# Changes to a minibinder against a Bacillota phosphatase-domain protein

A methionine on a target helix, with the binder's phenylalanine rings resting against it, marks this site on a tyrosine specific protein phosphatases domain-containing protein from Bacillota.

Target sequence: MGSLLKSTLNTRALPVGGMRYIRSDAPLSLTEKEIQWLLDNDISTLVDLRSAEELKRTPCPLQNMAGFTYYHLPVAGGGNTPKSREHLHMVYRGMIDEQMNIILETILNTTSNVMYFCTAGKDRTGVVSALLLKRLGVSENIIVEDYMKSKENLLDMLTSYVKDHPEVDINIIIPQEENIRKVLSYT

Starting binder: YEEERRRLEKVADMVVAEDDSFEATLLYFQMEKMAEHFYRQLPEEEARRLRKAVEEMKRRIAEAKRR

The two are predicted to dock like this:
């Protein structure tokens, strides 16, 4: 298991701040025990990085739940499978905009611990995590190590997806160190 | 048992309803992970019953996705 939650695949604390910054795949089916665990650890602010369309298709159950503060702050570039590594890098570059600054400031200024997520917690969440860690003074190597944990956590799901979608190249969608090192080079 | 089964049924329904194949695959793997957790926590007889119910949920998902 590579996740702090039994109902998700890719939930973990960033390597700074203890439980202050929790990255995740979309928490769509949390058990009552898990909801209480979040509250018990003061993880009561949620930042949903998904597009409005993704949110509408698969609403997060915590969106209107007492005890939680919910922000919907979409990151650019969700929704399409990249067709090349160059396309993936252009998508990641496009995430670095004024909305990203708003997202980072929101996360940095929450009064509670925060859980932020996209669909798989790999790309949009990964870029947010890398930029957040850089602002917090964490070394590039540690940032890259954190990004790469998603590879282990999501490998089975991504492998299964590619079996059903042979046009998709797993070598493009699987996390690679170059992807996130390039993001860090822009800042 | 009944709470666990009901929760997994809800996720299975979400998988069936989800048109985006990447999101459906994510939901499917989330469902499986929750099920494995429940098997370990329930008494043996209830875990066995839940395994059978989950196999039915998987079959229903597979049939729905064939269209």
């Amino acid at each position: 298991m590579g996740s702090l939650l039994k109902s998700t695949l890719n939930t973990r604390a960033l390597p700074v701040g203890g439980m202050r910054y929790i990255r995740s795949d979309a928490p769509l089916s949390l058990t009552e025990k898990e909801i209480q665990w979040l509250l018990d650890n003061d993880i009561s602010t949620l930042v949903d990085l998904r597009s409005a369309e993704e949110l509408k298709r698969t609403p997060c159950p915590l969106q209107n739940m007492a005890g939680f503060t919910y922000y919907h702050l979409p990151v650019a570039g969700g929704g399409n499978t990249p067709k090349s590594r160059e396309h993936l890098h252009m998508v990641y570059r496009g995430m670095i905009d004024e909305q990203m600054n708003i997202i980072l400031e929101t996360i940095l200024n929450t009064t509670s611990n925060v859980m932020y997520f996209c669909t798989a917690g790999k790309d949009r969440t990964g870029v947010v995590s890398a930029l957040l860690l850089k602002r917090l003074g964490v070394s590039e190597n540690i940032i890259v190590e954190d990004y790469m944990k998603s590879k282990e956590n999501l490998l089975d799901m991504l492998t299964s997806y590619v079996k059903d979608h042979p046009e998709v190249d797993i070598n493009i969608i699987i996390p690679q160190e170059e992807n996130i090192r390039k993001v860090l080079s822009y800042t | 048992y009944e709470e666990e089964r009901r929760r997994l049924e809800k996720v299975a329904d979400m998988v069936v309803a989800e048109d985006d194949s990447f999101e459906a695959t994510l939901l499917y793997f989330q469902m499986e992970k929750m099920a494995e957790h429940f098997y370990r926590q329930l008494p043996e007889e209830e875990a066995r019953r839940l395994r059978k119910a989950v196999e039915e949920m998987k079959r229903r998902i597979a049939e729905a996705k064939r269209r």

The 67-residue binder meets the target mainly through its second helix. All structures and outcomes here come from computer prediction, with nothing measured at the bench. Each mutant of the binder is compared with the baseline, the best design so far.

1. How does Leu26His, in helix 2, fare? It ranks about level with the baseline and is not kept. Leucine rests on target Leu9 and Thr119, whereas histidine leaves Leu9 and hydrogen-bonds to Asp25 and the Thr119 backbone. The polar gains may just offset the lost hydrophobic contact.

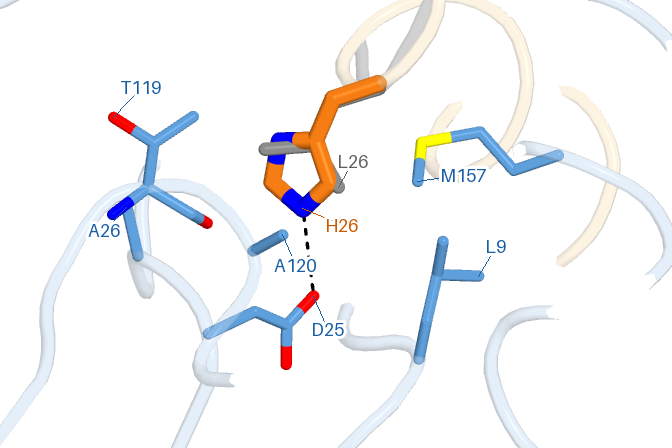
Leu26His, with the old side chain gray, the new one orange, and target residues including Leu9, Asp25 and Thr119 blue. Each close-up shows one of several predicted models, with close polar atoms joined by dashes; only those that persist from model to model count as bonds in the text.

2. What does Ser21Pro/Leu27Arg/Met34Arg/Glu36Arg do? It gives a far poorer predicted binder. Arg34 reaches the target's Ser29 backbone, but Pro21 loses the hydrogen bond to target His165, and binder Arg7 lets go of Leu30 and Thr31. Arg27 also puts a charge against hydrophobic target Leu28, so several changes could be responsible.

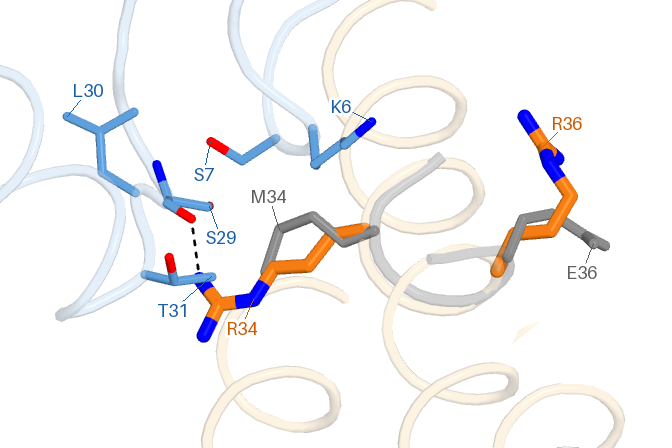
Met34Arg and Glu36Arg, with target Ser7, Ser29 and Thr31.

3. Where does Glu3Lys/Ser21Thr rank? It ranks lower. Lys3, in helix 1, gains a salt bridge to target Glu32, and Thr21 preserves serine's hydrogen bond to target His165. These contacts do not explain the decline.

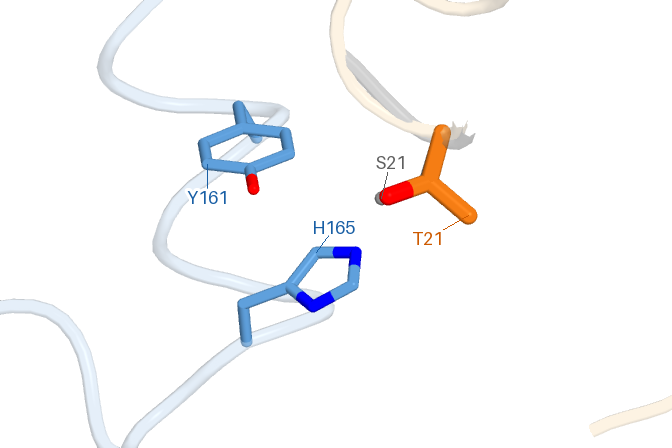
Ser21Thr beside target Tyr161 and His165.

4. How does Val11Leu/Ser21Gln/Phe22Tyr/Gln30Asn compare? It is far inferior by the score. Gln30 hydrogen-bonds to target Asp25 and the Ala26 backbone, and asparagine, probably too short, loses both bonds. Tyr22 gives up target Thr119, and Gln21 lacks the His165 bond. Such losses may outweigh Leu11's closer fit against target Ser29.

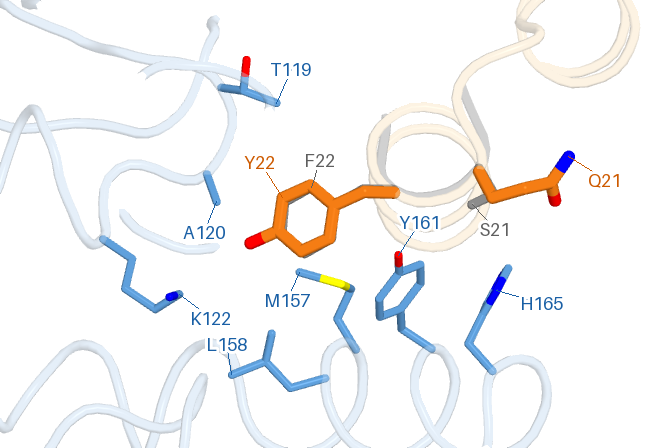
Phe22Tyr and Ser21Gln, with target Thr119, Met157, Tyr161 and His165.

5. What follows from Arg7Glu/Met14Phe/Leu26Ala/Phe29Arg? The mutant ranks far lower. Glu7 loses arginine's hydrogen bond to the target's Leu30 backbone, Phe14 finds no lasting partner, and small Ala26 trades target Leu9 and Thr119 for Met157. Arg29 adds a salt bridge to target Asp156, apparently too little to compensate.

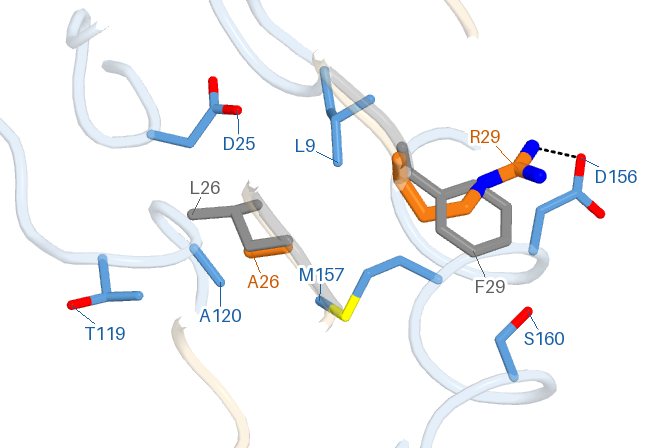
Phe29Arg and Leu26Ala, with target Leu9, Thr119, Asp156 and Met157.

6. What is the effect of Glu18Ser/Ser21Arg/Phe29Ile/Lys33Asp? Predicted binding is much poorer. Ser18 forfeits the salt bridge to target Arg57, and Ile29 no longer reaches target Asp156 or Ser160. Asp33 loses lysine's bonds to the target backbone at Leu5 and Thr8, plausibly because a carboxylate cannot donate hydrogen bonds.

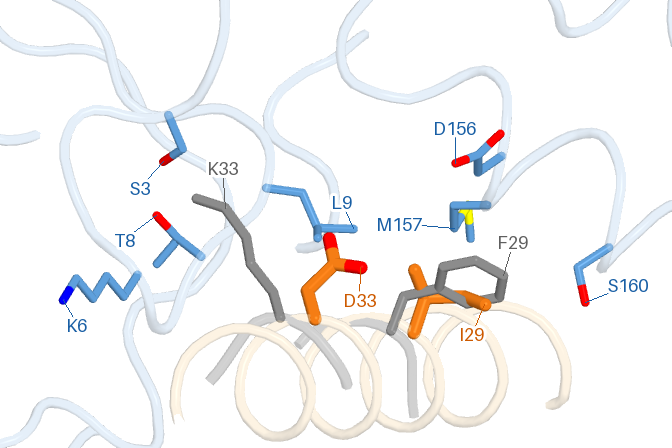
Phe29Ile and Lys33Asp, with target Thr8, Leu9, Asp156 and Ser160.

7. Where does Met14Phe/Lys33Asn land? It ranks far below the baseline. Phe14 meets target Thr58, and Asn33 bonds to the target backbone at Lys6 and Thr8 instead of Leu5 and Thr8. Elsewhere, binder Ser21 and Glu23 lose their hydrogen bonds to His165 and Thr58, which may contribute.

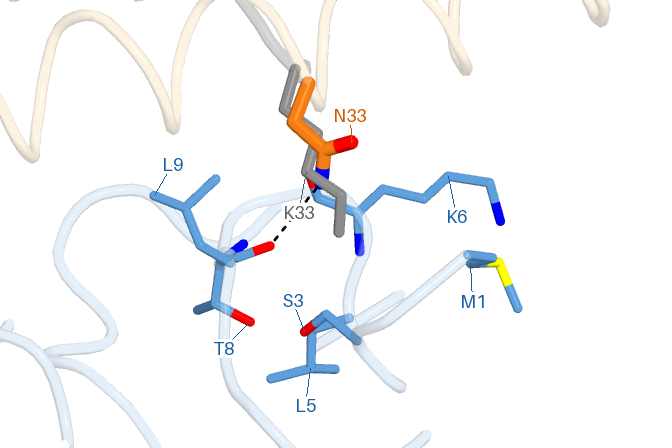
Lys33Asn beside target Leu5, Lys6, Thr8 and Leu9.

8. How does Glu18Phe, in the binder's loop, perform? By the score it is inferior. The ring lies against target Arg57 and Thr58, but glutamate's salt bridge to Arg57 is gone, suggesting that this arginine prefers a polar partner.

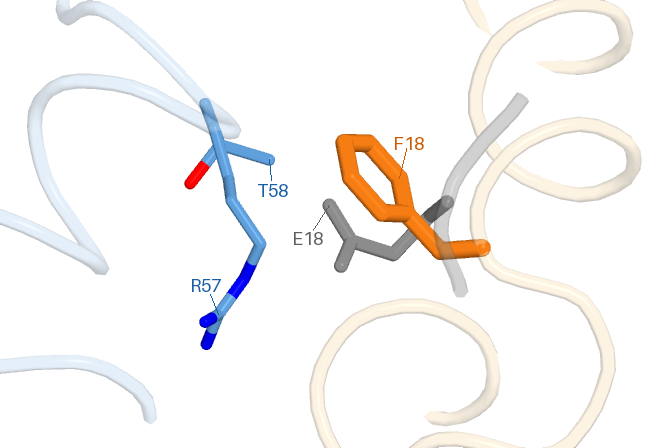
Glu18Phe beside target Arg57 and Thr58.

9. What does Lys33His do? It makes a better predicted binder, which becomes the baseline. Histidine keeps lysine's contacts with target Thr8 and Leu9, moves a backbone hydrogen bond from Leu5 to Lys6, and lies against Lys6. Binder Met34 also gains a backbone bond to Lys6. Since Asn33 bonds much as histidine does, the ring's fit may be what helps.

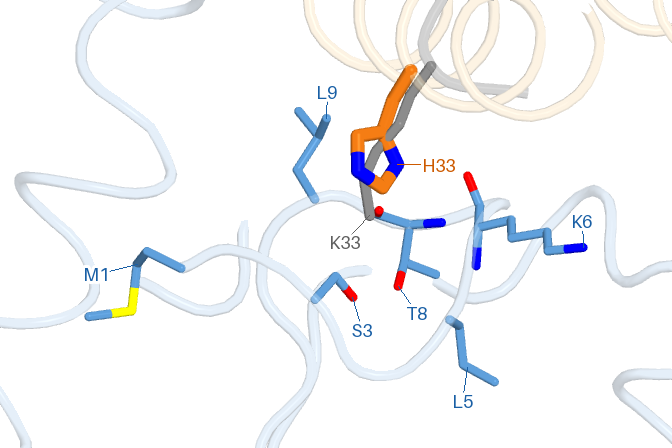
Lys33His beside target Leu5, Lys6, Thr8 and Leu9.

10. How does Met14Phe fare alone? It ranks lower. Methionine only grazes target Leu28 and Ser29, while phenylalanine settles on Thr58. Binder Ser21 loses its His165 bond and Leu26 its Met157 contact, so the bulky ring may disturb helix 2 in this setting.

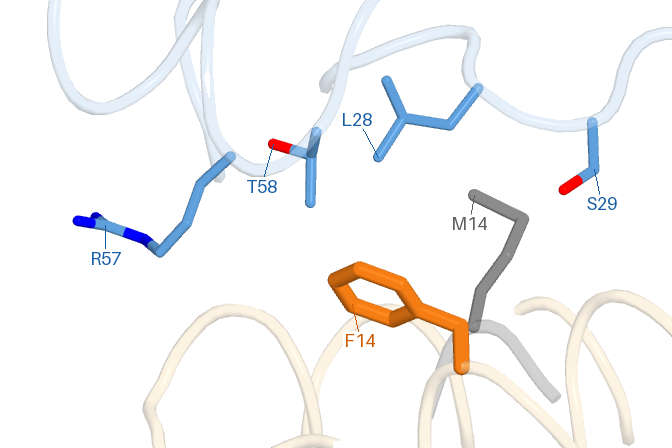
Met14Phe, with target Leu28, Ser29 and Thr58.

11. What about Val11Tyr, in helix 1? The result is a poorer predicted binder. Where valine scarcely reaches target Ser29, tyrosine presses against it and hydrogen-bonds to the Ser7 backbone. The added contacts leave the drop unexplained.

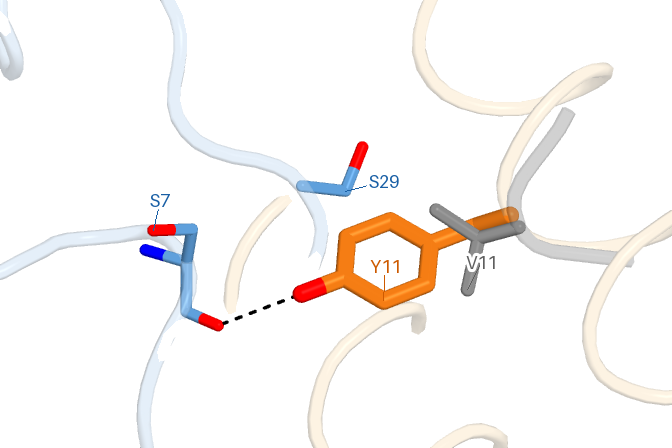
Val11Tyr beside target Ser7 and Ser29.

12. How does Arg7Val/Leu26His/Met34Gln/Gln41Glu compare? It is superior by the score, and all four changes carry forward. His26 hydrogen-bonds to target Asp25 and Gln34 to target Ser29, as their nonpolar predecessors do not. Glu41 forms a salt bridge with target Lys6, while Val7 loosens the contact with target Thr31. Better polar pairing is a likely reason, though no single change earns the credit, and Leu26His alone is neutral on the starting binder.

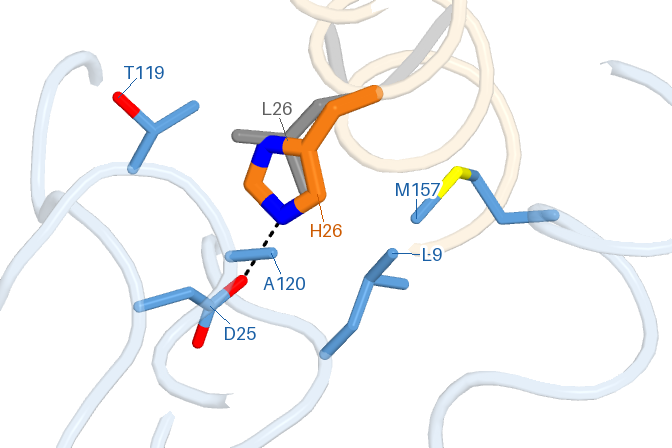
Leu26His, with target Asp25, Thr119, Ala120 and Met157.

13. Where does Glu18Thr rank? It comes out about even, so Glu18 stays. In this baseline glutamate simply rests against target Arg57, and threonine hydrogen-bonds to it. One polar partner seems to serve as well as the other.

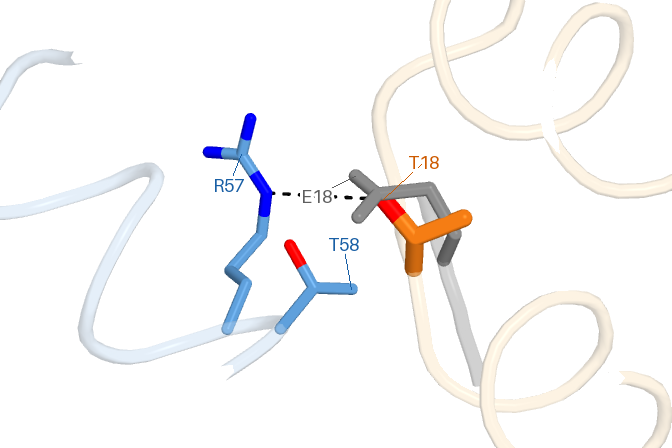
Glu18Thr beside target Arg57 and Thr58.

14. What comes of Val11Leu/Met14Phe? The mutant ranks higher and becomes the baseline. Leu11 closes the gap to target Ser29, Phe14 adds target Pro59 to methionine's contacts with Leu28 and Thr58, and binder Lys10 bonds to the Leu28 backbone. As Met14Phe alone ranks lower on an earlier baseline, the ring may need Leu11 or the intervening changes, or Leu11 may supply the gain.

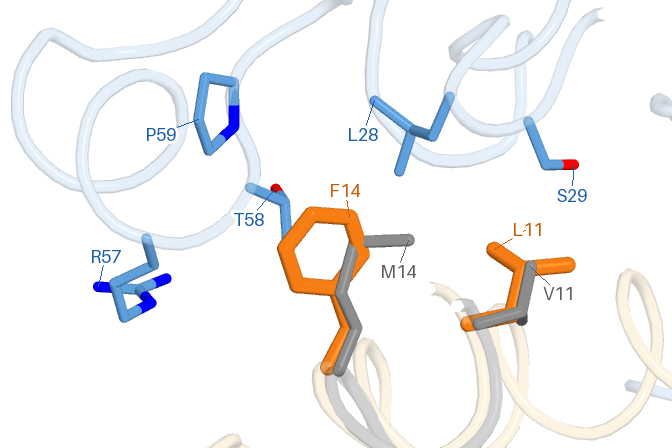
Met14Phe and Val11Leu, with target Leu28, Ser29, Thr58 and Pro59.

15. How does Leu11Ser/Ser21Arg perform? It is far inferior by the score. Ser11 loses touch with target Ser29, and Arg21 leaves target His165, merely brushing Tyr161. The binder shifts, and its Glu3 and Lys10 lose hydrogen bonds to the target backbone, perhaps because both helices lose a foothold together.

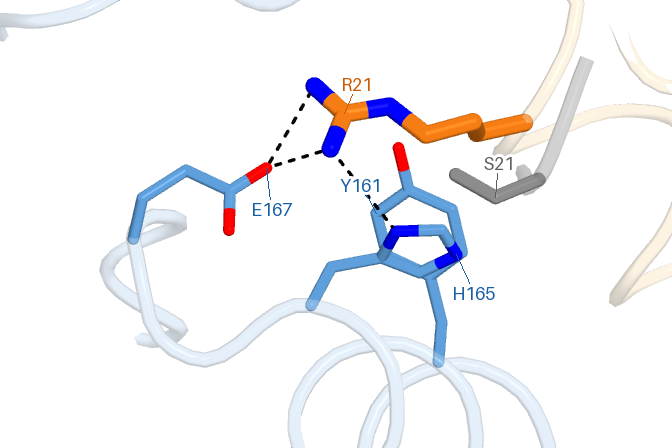
Ser21Arg, with target Tyr161, His165 and Glu167.

The best design overall is mutant 14, which carries Arg7Val/Val11Leu/Met14Phe/Leu26His/Lys33His/Met34Gln/Gln41Glu. It ranks far higher than the start, and its interface is predicted with confidence.

Final binder: YEEERRVLEKLADFVVAEDDSFEATHLYFQMEHQAEHFYRELPEEEARRLRKAVEEMKRRIAEAKRR

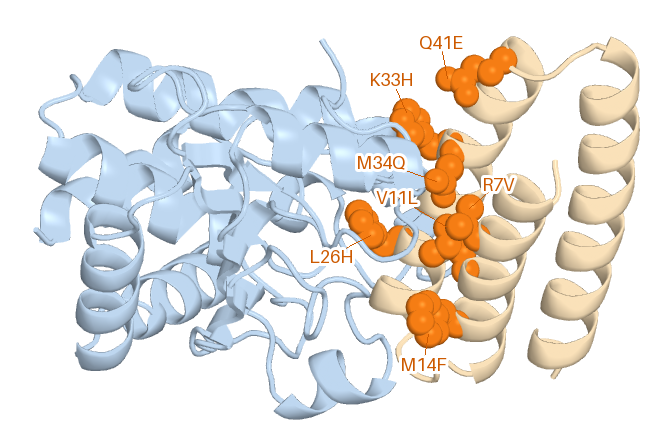
The final complex, with the target pale blue, the binder pale orange and the changed side chains as orange spheres.

What does this target want from a binder? The predictions favor a helix that combines hydrophobic and polar contacts. Binder Phe22 and Phe29 cover the target helix around Met157. Hydrogen-bonding side chains suit the target's loops: binder His26 and Gln30 for Asp25, His33 for the Thr8 backbone, Gln34 for Ser29 and small Ser21 for His165. Binder Glu23 and Glu41 pair with target Arg57 and Lys6, with a polar residue at 18 also facing Arg57. On helix 1, hydrophobic Leu11 and Phe14 are favored as a pair against target Leu28, Ser29, Thr58 and Pro59.

The predictions disfavor tyrosine at binder position 11 and phenylalanine at 18. Every mutant that replaces Ser21, Phe22, Phe29 or Gln30, or puts aspartate or asparagine at 33, also ranks lower, but always alongside other changes, so those cautions are less certain.